Designing a nanobody against the antitoxin HigA1

The target, antitoxin HigA1 from Actinomycetes: MSFTTYYGAGRDIHARQKLEREQELGADHSETEEIRAERAEIRLAMAFAKAVYDRRKELGLSQSDVAQRAGLTQAKVSRIEGADAVPTLPLLRRLARALDASLSIAMDEEQEEVVFVARTAA

The starting design, a nanobody of 116 residues: QLQLVESGGGLVQAGGSMRLSCAASGSISGYIMGWHRQAPGKQRELVAAIEGGETDYDDSVKGRFTISRDNTKNTVYLQMNSLKVEDTAVYYCARIVPGAGGYKYWGQGTQVTVSS

Backbone model:
């Protein structure tokens, strides 16, 4: 599978140059700190995306339903579930409230586990 | 009781610009504020939202609309550029309370009509 990343053409020279360098080095011989950091960022974004998806499905909600509850656009919820970026902490707070859940995060340099846990009734 | 009063709507030609204002009777600092719109026969939809310095835009308006606020005046703004006929709607300001209920405190709305 080709590792092709869409950063809007010409909008971020540094991100594009970094991606091109990673492609040159992706020939299985070296892993720079920049490549390692990018992979970790992708894994983290995927972990949050899965957590949001799983909890939304548990509740039987559409992405539009979550967006409405969180004060977000539906496109934003779709991008979160598409792992486009790691959500900010304020955004995660809004998502936890929208998903009627507590957010549990366990991570180290190698692994991430993110779960929206159903609130226990008081 | 929080009151939100929208102003600045009216008739504008396609390609034109318009700025909407939303004056709040109380503090808006620390809250999520949003602009929604409702076109005839359609449901009200979120167009733009702001919390602190973070903004969120519907894809149909991204790059053309800018939400901002002035906490000292308890006012939220929507700058609308490159307006299209499809932007014709009643625009509503809201204070948004995230949660399972999804509460919103609404203004009365201001009509925006974009003529071709």
């Amino acid at each position: 599978m080709s590792f092709t990343t869409y950063y809007g053409a010409g909008r971020d020279i540094h991100a594009r140059q970094k991606l091109e360098r990673e492609q040159e080095l992706g020939a299985d011989h070296s892993e720079t700190e920049e490549i390692r950091a990018e992979r970790a960022e992708i894994r983290l974004a995927m972990a949050f995306a899965k957590a949001v998806y799983d909890r939304r499905k548990e509740l039987g909600l559409s992405q539009s339903d979550v967006a409405q509850r969180a004060g977000l656009t539906q496109a934003k919820v779709s991008r979160i579930e598409g792992a486009d970026a790691v959500p900010t902490l304020p955004l995660l707070r809004r998502l936890a409230r929208a998903l009627d859940a507590s957010l549990s995060i366990a991570m180290d340099e190698e692994q991430e586990e993110v779960v929206f846990v159903a609130r226990t009734a008081a | 009781q929080l009151q939100l009063v929208e102003s600045g709507g009216g008739l504008v030609q396609a390609g034109g610009s318009m700025r909407l204002s939303c004056a709040a009777s109380g503090s808006i600092s620390g809250y999520i504020m949003g602009w929604h719109r409702q076109a005839p026969g359609k449901q009200r939809e979120l167009v733009a939202a702001i919390e602190g310095g973070e903004t969120d835009y519907d894809d149909s308006v991204k790059g053309r609309f800018t939400i901002s606020r002035d906490n000292t005046k308890n006012t939220v703004y929507l700058q609308m550029n490159s307006l299209k006929v499809e932007d014709t709607a009643v625009y509503y300001c809201a204070r948004i309370v995230p949660g399972a209920g999804g509460y919103k405190y609404w203004g009365q709305g201001t009509q925006v009509t974009v003529s071709s």

The site on HigA1 was an arginine-rich patch of helices and loops. The target's Arg69 and Ala70 led into a loop formed by Gly71, Leu72 and Thr73, with Lys76 and Arg79 on the following helix and Arg94 and Arg97 on a later one. The nanobody met this surface with its three binding loops, CDR1 to CDR3, and part of its framework. Residues are numbered sequentially along each chain, without an antibody numbering scheme.

Every structure and change in binding described here was computed, not measured. Each variant was built on the best design so far and compared with it, and its mutations were kept only if it came out ahead.

Variant 1. With Glu51Trp, predicted binding to the target was greatly diminished. Glu51, in CDR2, had formed a salt bridge with the target's Arg94, and with tryptophan there the nanobody could no longer be placed reliably. A large neutral ring cannot supply the negative charge that complements an arginine, which may explain the loss.

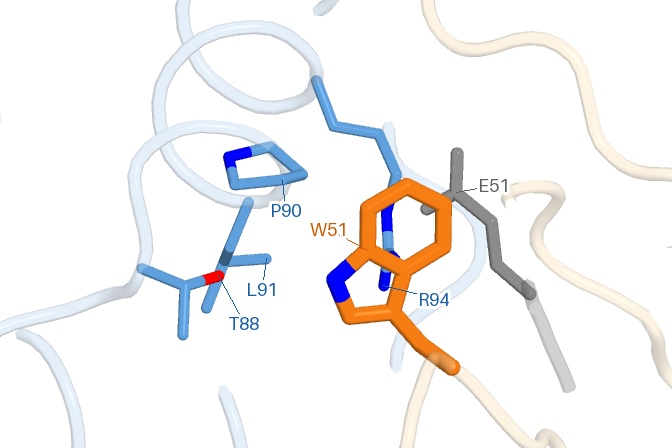
Glu51Trp, with the old side chain in gray, the new one in orange, and target residues Thr88, Pro90, Leu91 and Arg94 in blue. These views use one predicted model apiece and draw its polar contacts as dashes; some don't hold up in repeat predictions, and the text doesn't count them.

Variant 2. What happened to modelled binding with Gly99Ile was that it went down sharply. The backbone of Gly99, in CDR3, had hydrogen-bonded to the backbone of the target's Arg69, and the mutant gave no trustworthy complex. Glycine allows turns and close approaches that a branched side chain resists, and this bond may have depended on that freedom.

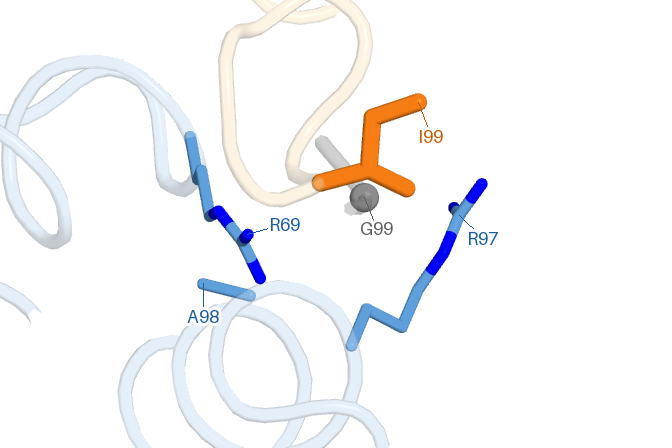
Gly99Ile, overlaid on the earlier design's pose, with target residues Arg69, Arg97 and Ala98.

Variant 3. The binder bearing Tyr57Ser/Ala100Asp was predicted to engage the target far less tightly than the starting design. Tyr57 in CDR2 had only grazed the target's Thr73, and Ala100 in CDR3 had brushed its Arg69 and Arg97. Such faint contacts did not explain why the binding mode became uncertain, and this pair alone could not show which mutation was responsible.

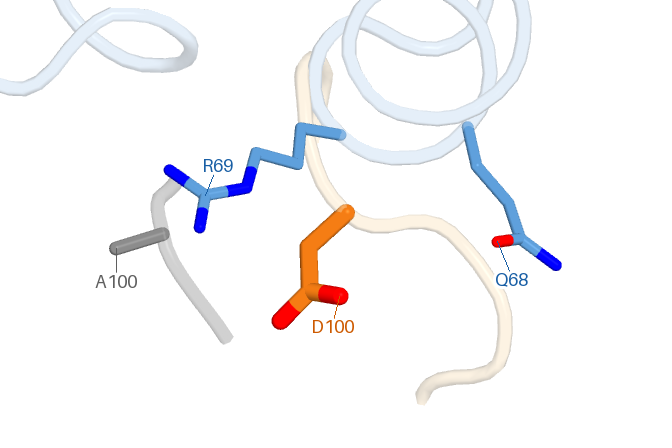
Ala100Asp, overlaid on the earlier pose, with target residues Gln68 and Arg69.

Variant 4. In the Asp56Asn/Ile96Arg mutant, computed binding was much diminished. Asp56 in CDR2 had hydrogen-bonded to the backbone and side chain of the target's Thr73 and rested against its Lys76, while Ile96 in CDR3 lay against its Gly71. No clear arrangement replaced these contacts. Removing an acid and adding an arginine probably suited this positive surface poorly, though their effects could not be separated.

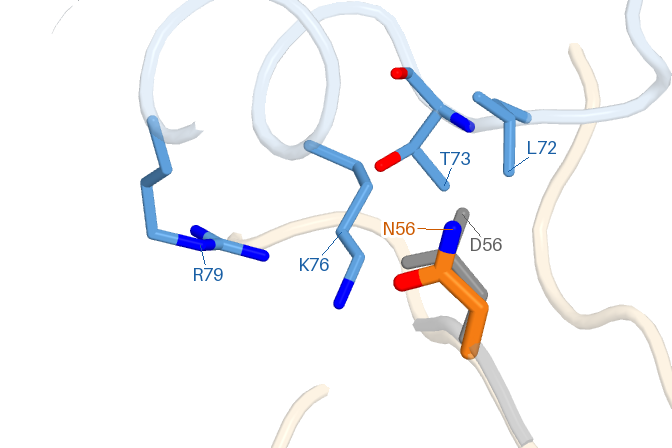
Asp56Asn, overlaid on the earlier pose, with target residues Leu72, Thr73, Lys76 and Arg79.

Variant 5. With Glu51Tyr, predicted binding went a long way down. This again removed the acid paired with the target's Arg94 and left the nanobody's position in doubt. Tyrosine can form hydrogen bonds, but a neutral hydroxyl on a bulky ring was apparently no substitute for glutamate.

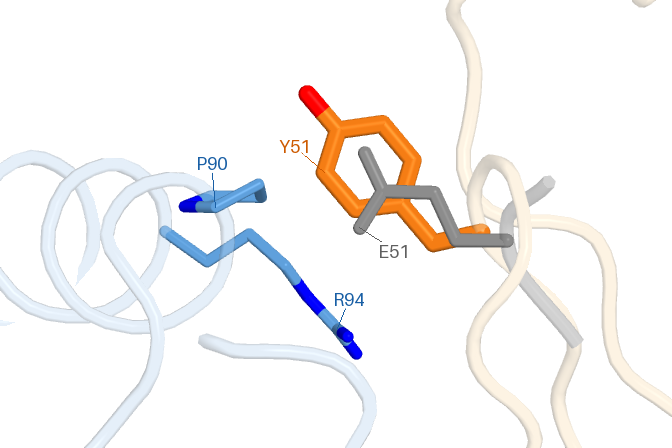
Glu51Tyr beside target residues Pro90 and Arg94.

Variant 6. The binder bearing Pro98Gln was expected to hold the target much less tightly than the starting design. Pro98 in CDR3 had nestled against the target's Ala70 and Arg97, with a hydrogen bond from its backbone to Arg97. The glutamine version had no dependable fit. Proline offers a compact nonpolar surface and stiffens a loop, and either property could have mattered.

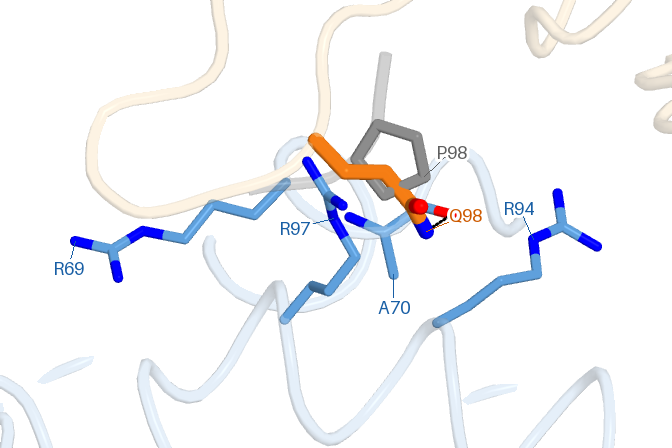
Pro98Gln among target residues Arg69, Ala70, Arg94 and Arg97.

Variant 7. For mutant Ile96Asn, modelled binding was severely diminished. Ile96 had covered the target's Gly71, and with asparagine the complex was poorly defined. A glycine leaves the target's backbone exposed, and the shorter, polar asparagine probably made a worse cover for it than isoleucine.

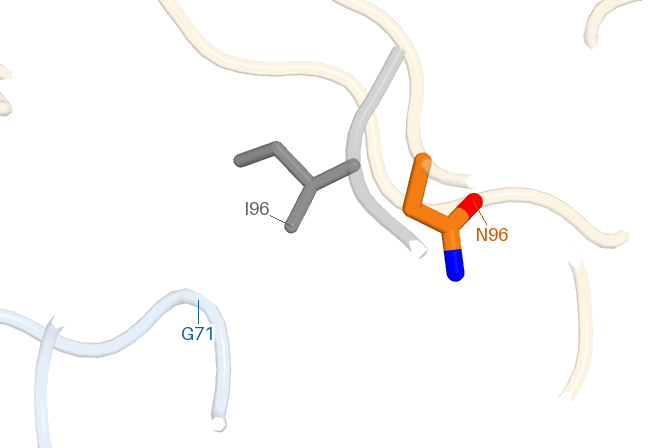
Ile96Asn, overlaid on the earlier pose, with target residue Gly71.

Variant 8. What Glu51Tyr/Ala100Tyr did to predicted binding was send it steeply down. The binder gave up its salt bridge to the target's Arg94, gained a ring where alanine had skimmed the target's Arg69 and Arg97, and found no convincing placement. Since Glu51Tyr had already been very costly alone, this said little about tyrosine at position 100.

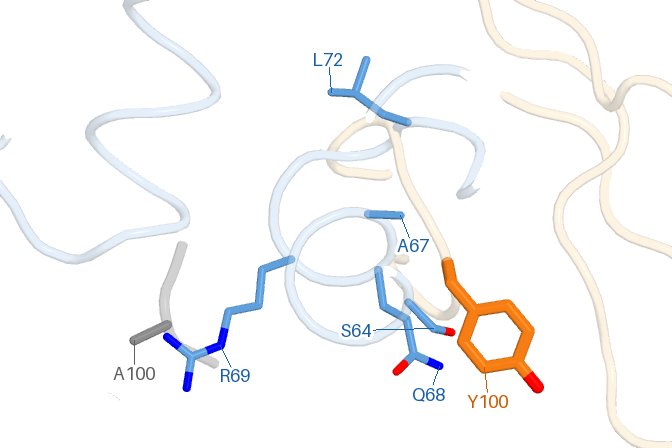
Ala100Tyr, overlaid on the earlier pose, with target residues Ser64, Ala67, Gln68, Arg69 and Leu72.

Variant 9. The binder bearing Ala100Asp alone was computed to engage the target far less tightly than the starting design. An acid might seem a natural partner for the target's Arg69 and Arg97, which alanine had only brushed, yet no reliable complex emerged. Perhaps aspartate disturbed the loop or lost its surrounding water without reaching either arginine. This mutation could by itself have accounted for variant 3.

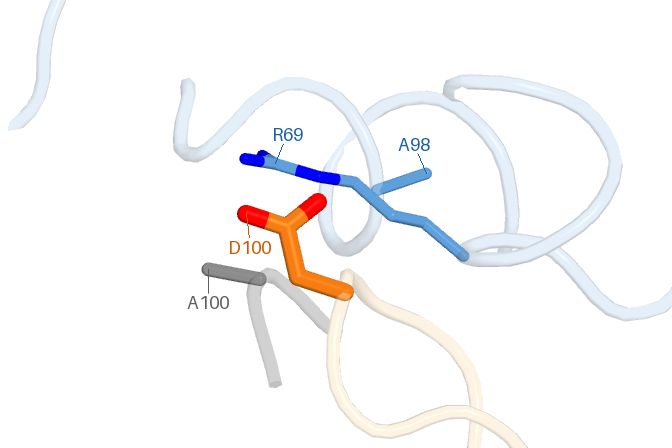
Ala100Asp, overlaid on the earlier pose, with target residues Arg69 and Ala98.

Variant 10. With Asp58Leu, predicted binding was roughly preserved. At this CDR2 position, aspartate and leucine alike made only glancing contact with the target's Thr73, which suggested that the side chain contributed little. The mutation was not kept, and the starting design remained the best design so far.

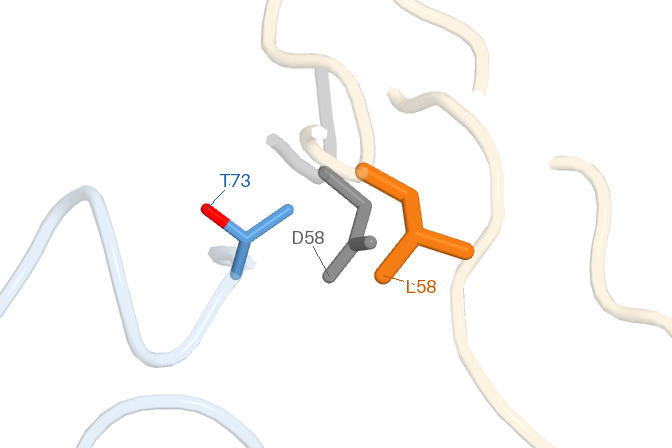
Asp58Leu beside target residue Thr73.

Variant 11. What happened to computed binding with Glu51Tyr/Gly99Asp was a large drop. The mutations altered both the salt-bridge partner of the target's Arg94 and the glycine bonded to its Arg69 backbone, and the binding mode became unclear. Glu51Tyr was enough to explain this, so the effect of Gly99Asp remained unknown.

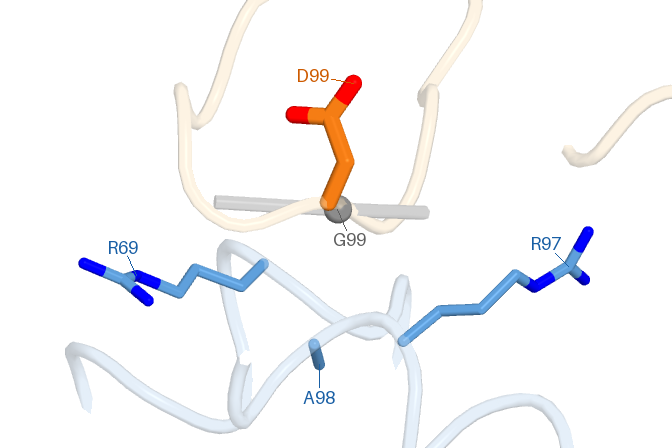
Gly99Asp near target residues Arg69, Arg97 and Ala98.

Variant 12. The binder bearing Pro98Tyr was predicted to grip the target much more weakly than the starting design. Proline's fit against the target's Ala70 and Arg97 gave way to an uncertain complex. An aromatic ring had now fared as poorly as a flexible amide, pointing to a need for proline's small size or constrained backbone.

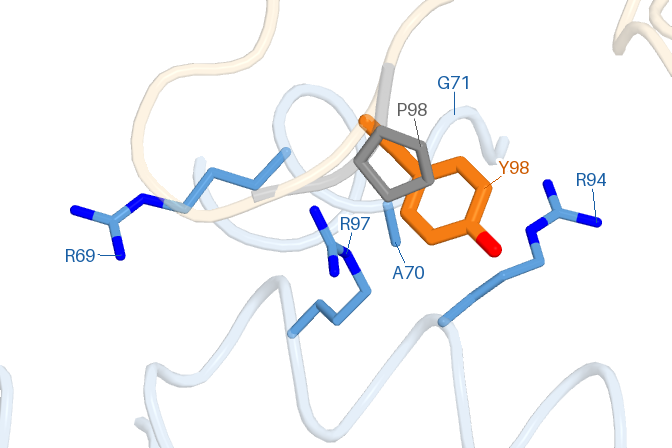
Pro98Tyr among target residues Arg69, Ala70, Gly71, Arg94 and Arg97.

Variant 13. In the Ala100Ile/Gly101His mutant, predicted binding was enhanced. Where alanine had hardly reached the target, the binder's Ile100 lay against the target's Arg69 and Asp100 and made a backbone hydrogen bond to Arg69. His101 lightly touched the target's Gln68, whereas glycine had made no lasting contact, and Pro98 lost its backbone bond to the target's Arg97. The fuller packing of isoleucine was a plausible source of the gain, but neither mutation was tested alone. Both were carried forward in the new best design so far.

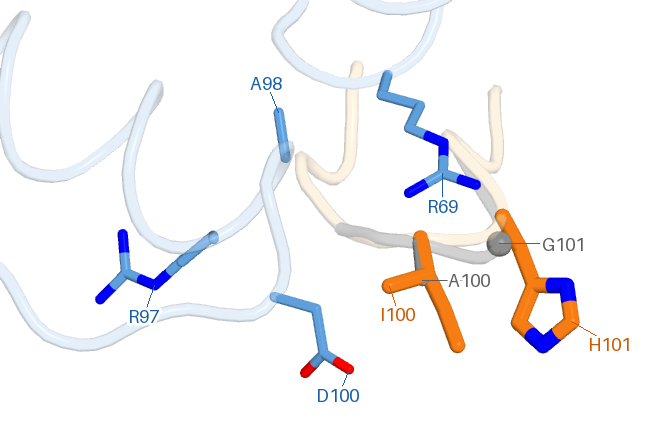
Ala100Ile/Gly101His with target residues Arg69, Arg97, Ala98 and Asp100.

Variant 14. With Ile100Trp, modelled binding fell far below that of the best design so far. Isoleucine had fitted against the target's Arg69 and Asp100, but the tryptophan version could not be positioned with confidence. More nonpolar surface was evidently not enough, and the broad indole ring may have been the wrong shape for the space.

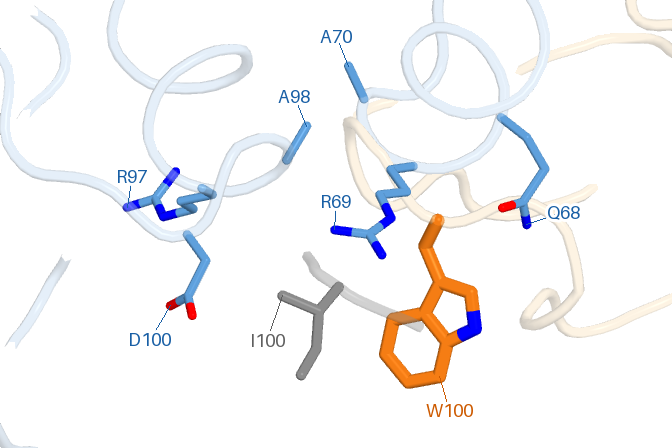
Ile100Trp, overlaid on the earlier pose, with target residues including Arg69, Arg97 and Asp100.

Variant 15. The binder bearing Pro98Trp/Lys104Gln was expected to engage the target far less tightly than the best design so far. Pro98 had still rested on the target's Ala70 and Arg97, and Lys104, also in CDR3, had hydrogen-bonded to its Gln68 backbone. The lack of a credible complex echoed the earlier proline replacements, although losing the lysine may have contributed.

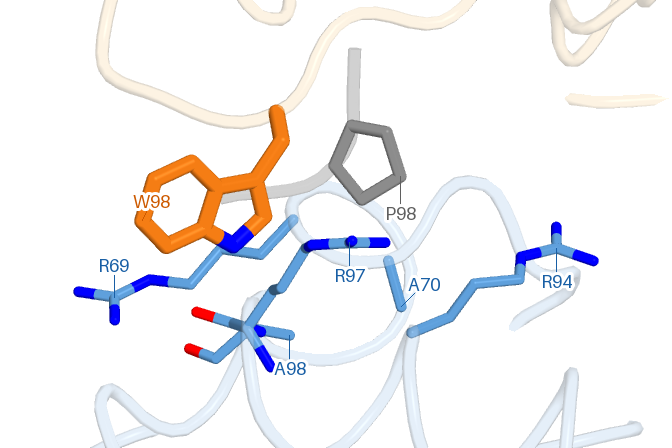
Pro98Trp, overlaid on the earlier pose, with target residues including Ala70, Arg94 and Arg97.

Variant 16. For mutant Ile100Leu/Lys104Tyr, computed binding was greatly diminished. The binder's Ile100 had contacted the target's Arg69 and Asp100, and its Lys104 had reached the target's Gln68, but the mutant had no settled placement. Leucine branches farther from the backbone than isoleucine, and tyrosine lacks lysine's flexible, charged tip. Either difference could have been responsible.

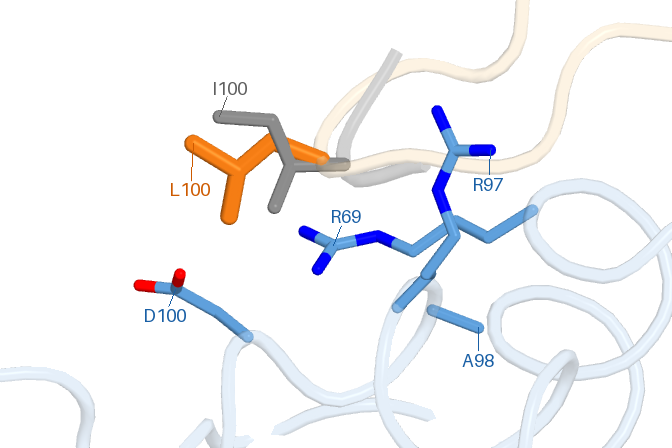
Ile100Leu near target residues Arg69, Arg97, Ala98 and Asp100.

Variant 17. What happened to predicted binding with Ile32Glu was that it dropped steeply. Ile32, in CDR1, had leaned against the target's Arg94. Glutamate could in principle have paired with that arginine, but it gave no reliable complex. Arg94 already had the binder's Glu51 as a partner, so another acid may have added repulsion while sacrificing nonpolar contact.

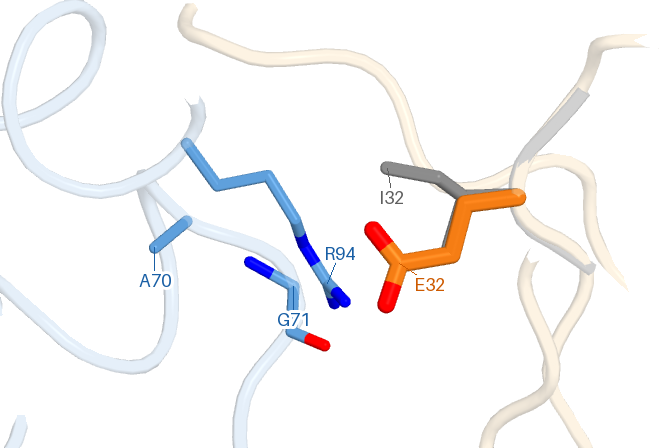
Ile32Glu, overlaid on the earlier pose, with target residues Ala70, Gly71 and Arg94.

Variant 18. The binder bearing Ile32Leu/Gly102Arg was modelled as engaging the target much less tightly than the best design so far. Ile32 had touched the target's Arg94, and the backbone of Gly102 in CDR3 had hydrogen-bonded to its Gln68. The mutant's position was left unresolved. Bringing a long, positive side chain to a positive surface was the more drastic change, but this result alone could not assign the blame.

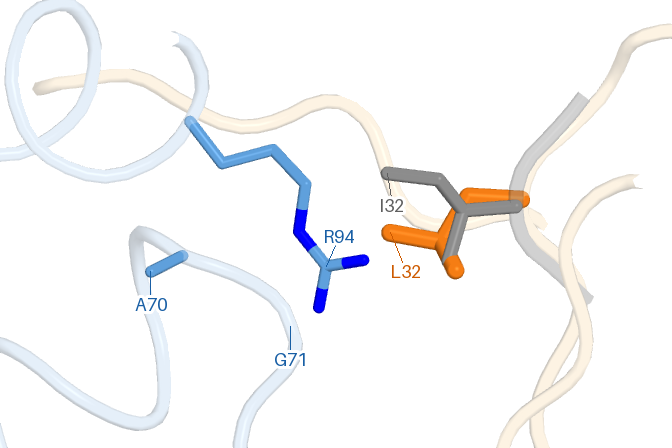
Ile32Leu beside target residues Ala70, Gly71 and Arg94.

Variant 19. With Ile32Leu alone, predicted binding was enhanced, and the mutation was kept. Leucine lay against the target's Arg94 as isoleucine had, and the contacts that changed were in CDR3. Pro98 traded the target's Ala70 for Arg94, His101 gained a backbone hydrogen bond to the target's Gln68, and Ile100 stopped packing against the target's Arg69 while keeping its hydrogen bond. Leucine's shape may have let the loop settle more favorably. The result also pointed to Gly102Arg as the damaging mutation in variant 18.

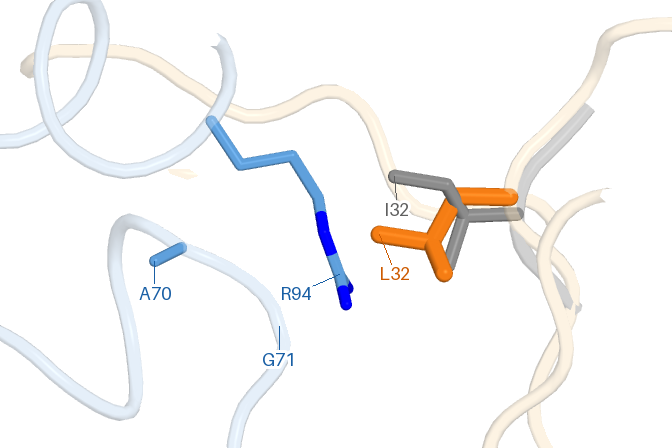
Ile32Leu with target residues Ala70, Gly71 and Arg94.

The best design overall carried Ile32Leu/Ala100Ile/Gly101His. It was predicted to bind far better than the starting design, with moderate confidence in the modelled interface.

Its sequence: QLQLVESGGGLVQAGGSMRLSCAASGSISGYLMGWHRQAPGKQRELVAAIEGGETDYDDSVKGRFTISRDNTKNTVYLQMNSLKVEDTAVYYCARIVPGIHGYKYWGQGTQVTVSS

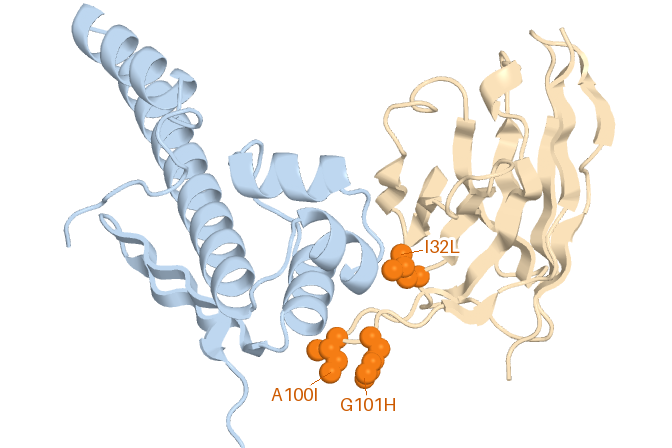
The whole final complex, with the target in pale blue, the binder in pale orange, and the side chains that differ from the start as orange spheres.

Against this face of HigA1, the predictions favored well-placed acids on the binder: Glu51 paired with the target's Arg94, Asp59 with its Arg79, and Asp56 bonded to its Thr73 beside Lys76. In the final model, Glu54 also hydrogen-bonded to the target's Thr88. Of these acids, only Glu51 was probed alone.

They also favored medium-sized nonpolar side chains, with the binder's Leu32 on the target's Arg94, Ile96 on its Gly71, Ile100 on its Asp100, and the untested framework residue Leu46 on its Leu72 and Thr73. CDR3 seemed to work largely through its shape. Pro98 fitted against the target's Arg94 and Arg97, while the backbone of binder residues 99 to 102, helped by Lys104, hydrogen-bonded to the target's Gln68 and Arg69.

The predictions argued against replacing the binder's Pro98, Gly99 or Gly102, against aromatic rings at position 51, against tryptophan at 100, and against a polar residue at 96. Nor did the target's arginines make every acid welcome: at binder positions 32 and 100, acids were strongly disfavored, and a branched nonpolar side chain gave the best predicted binding.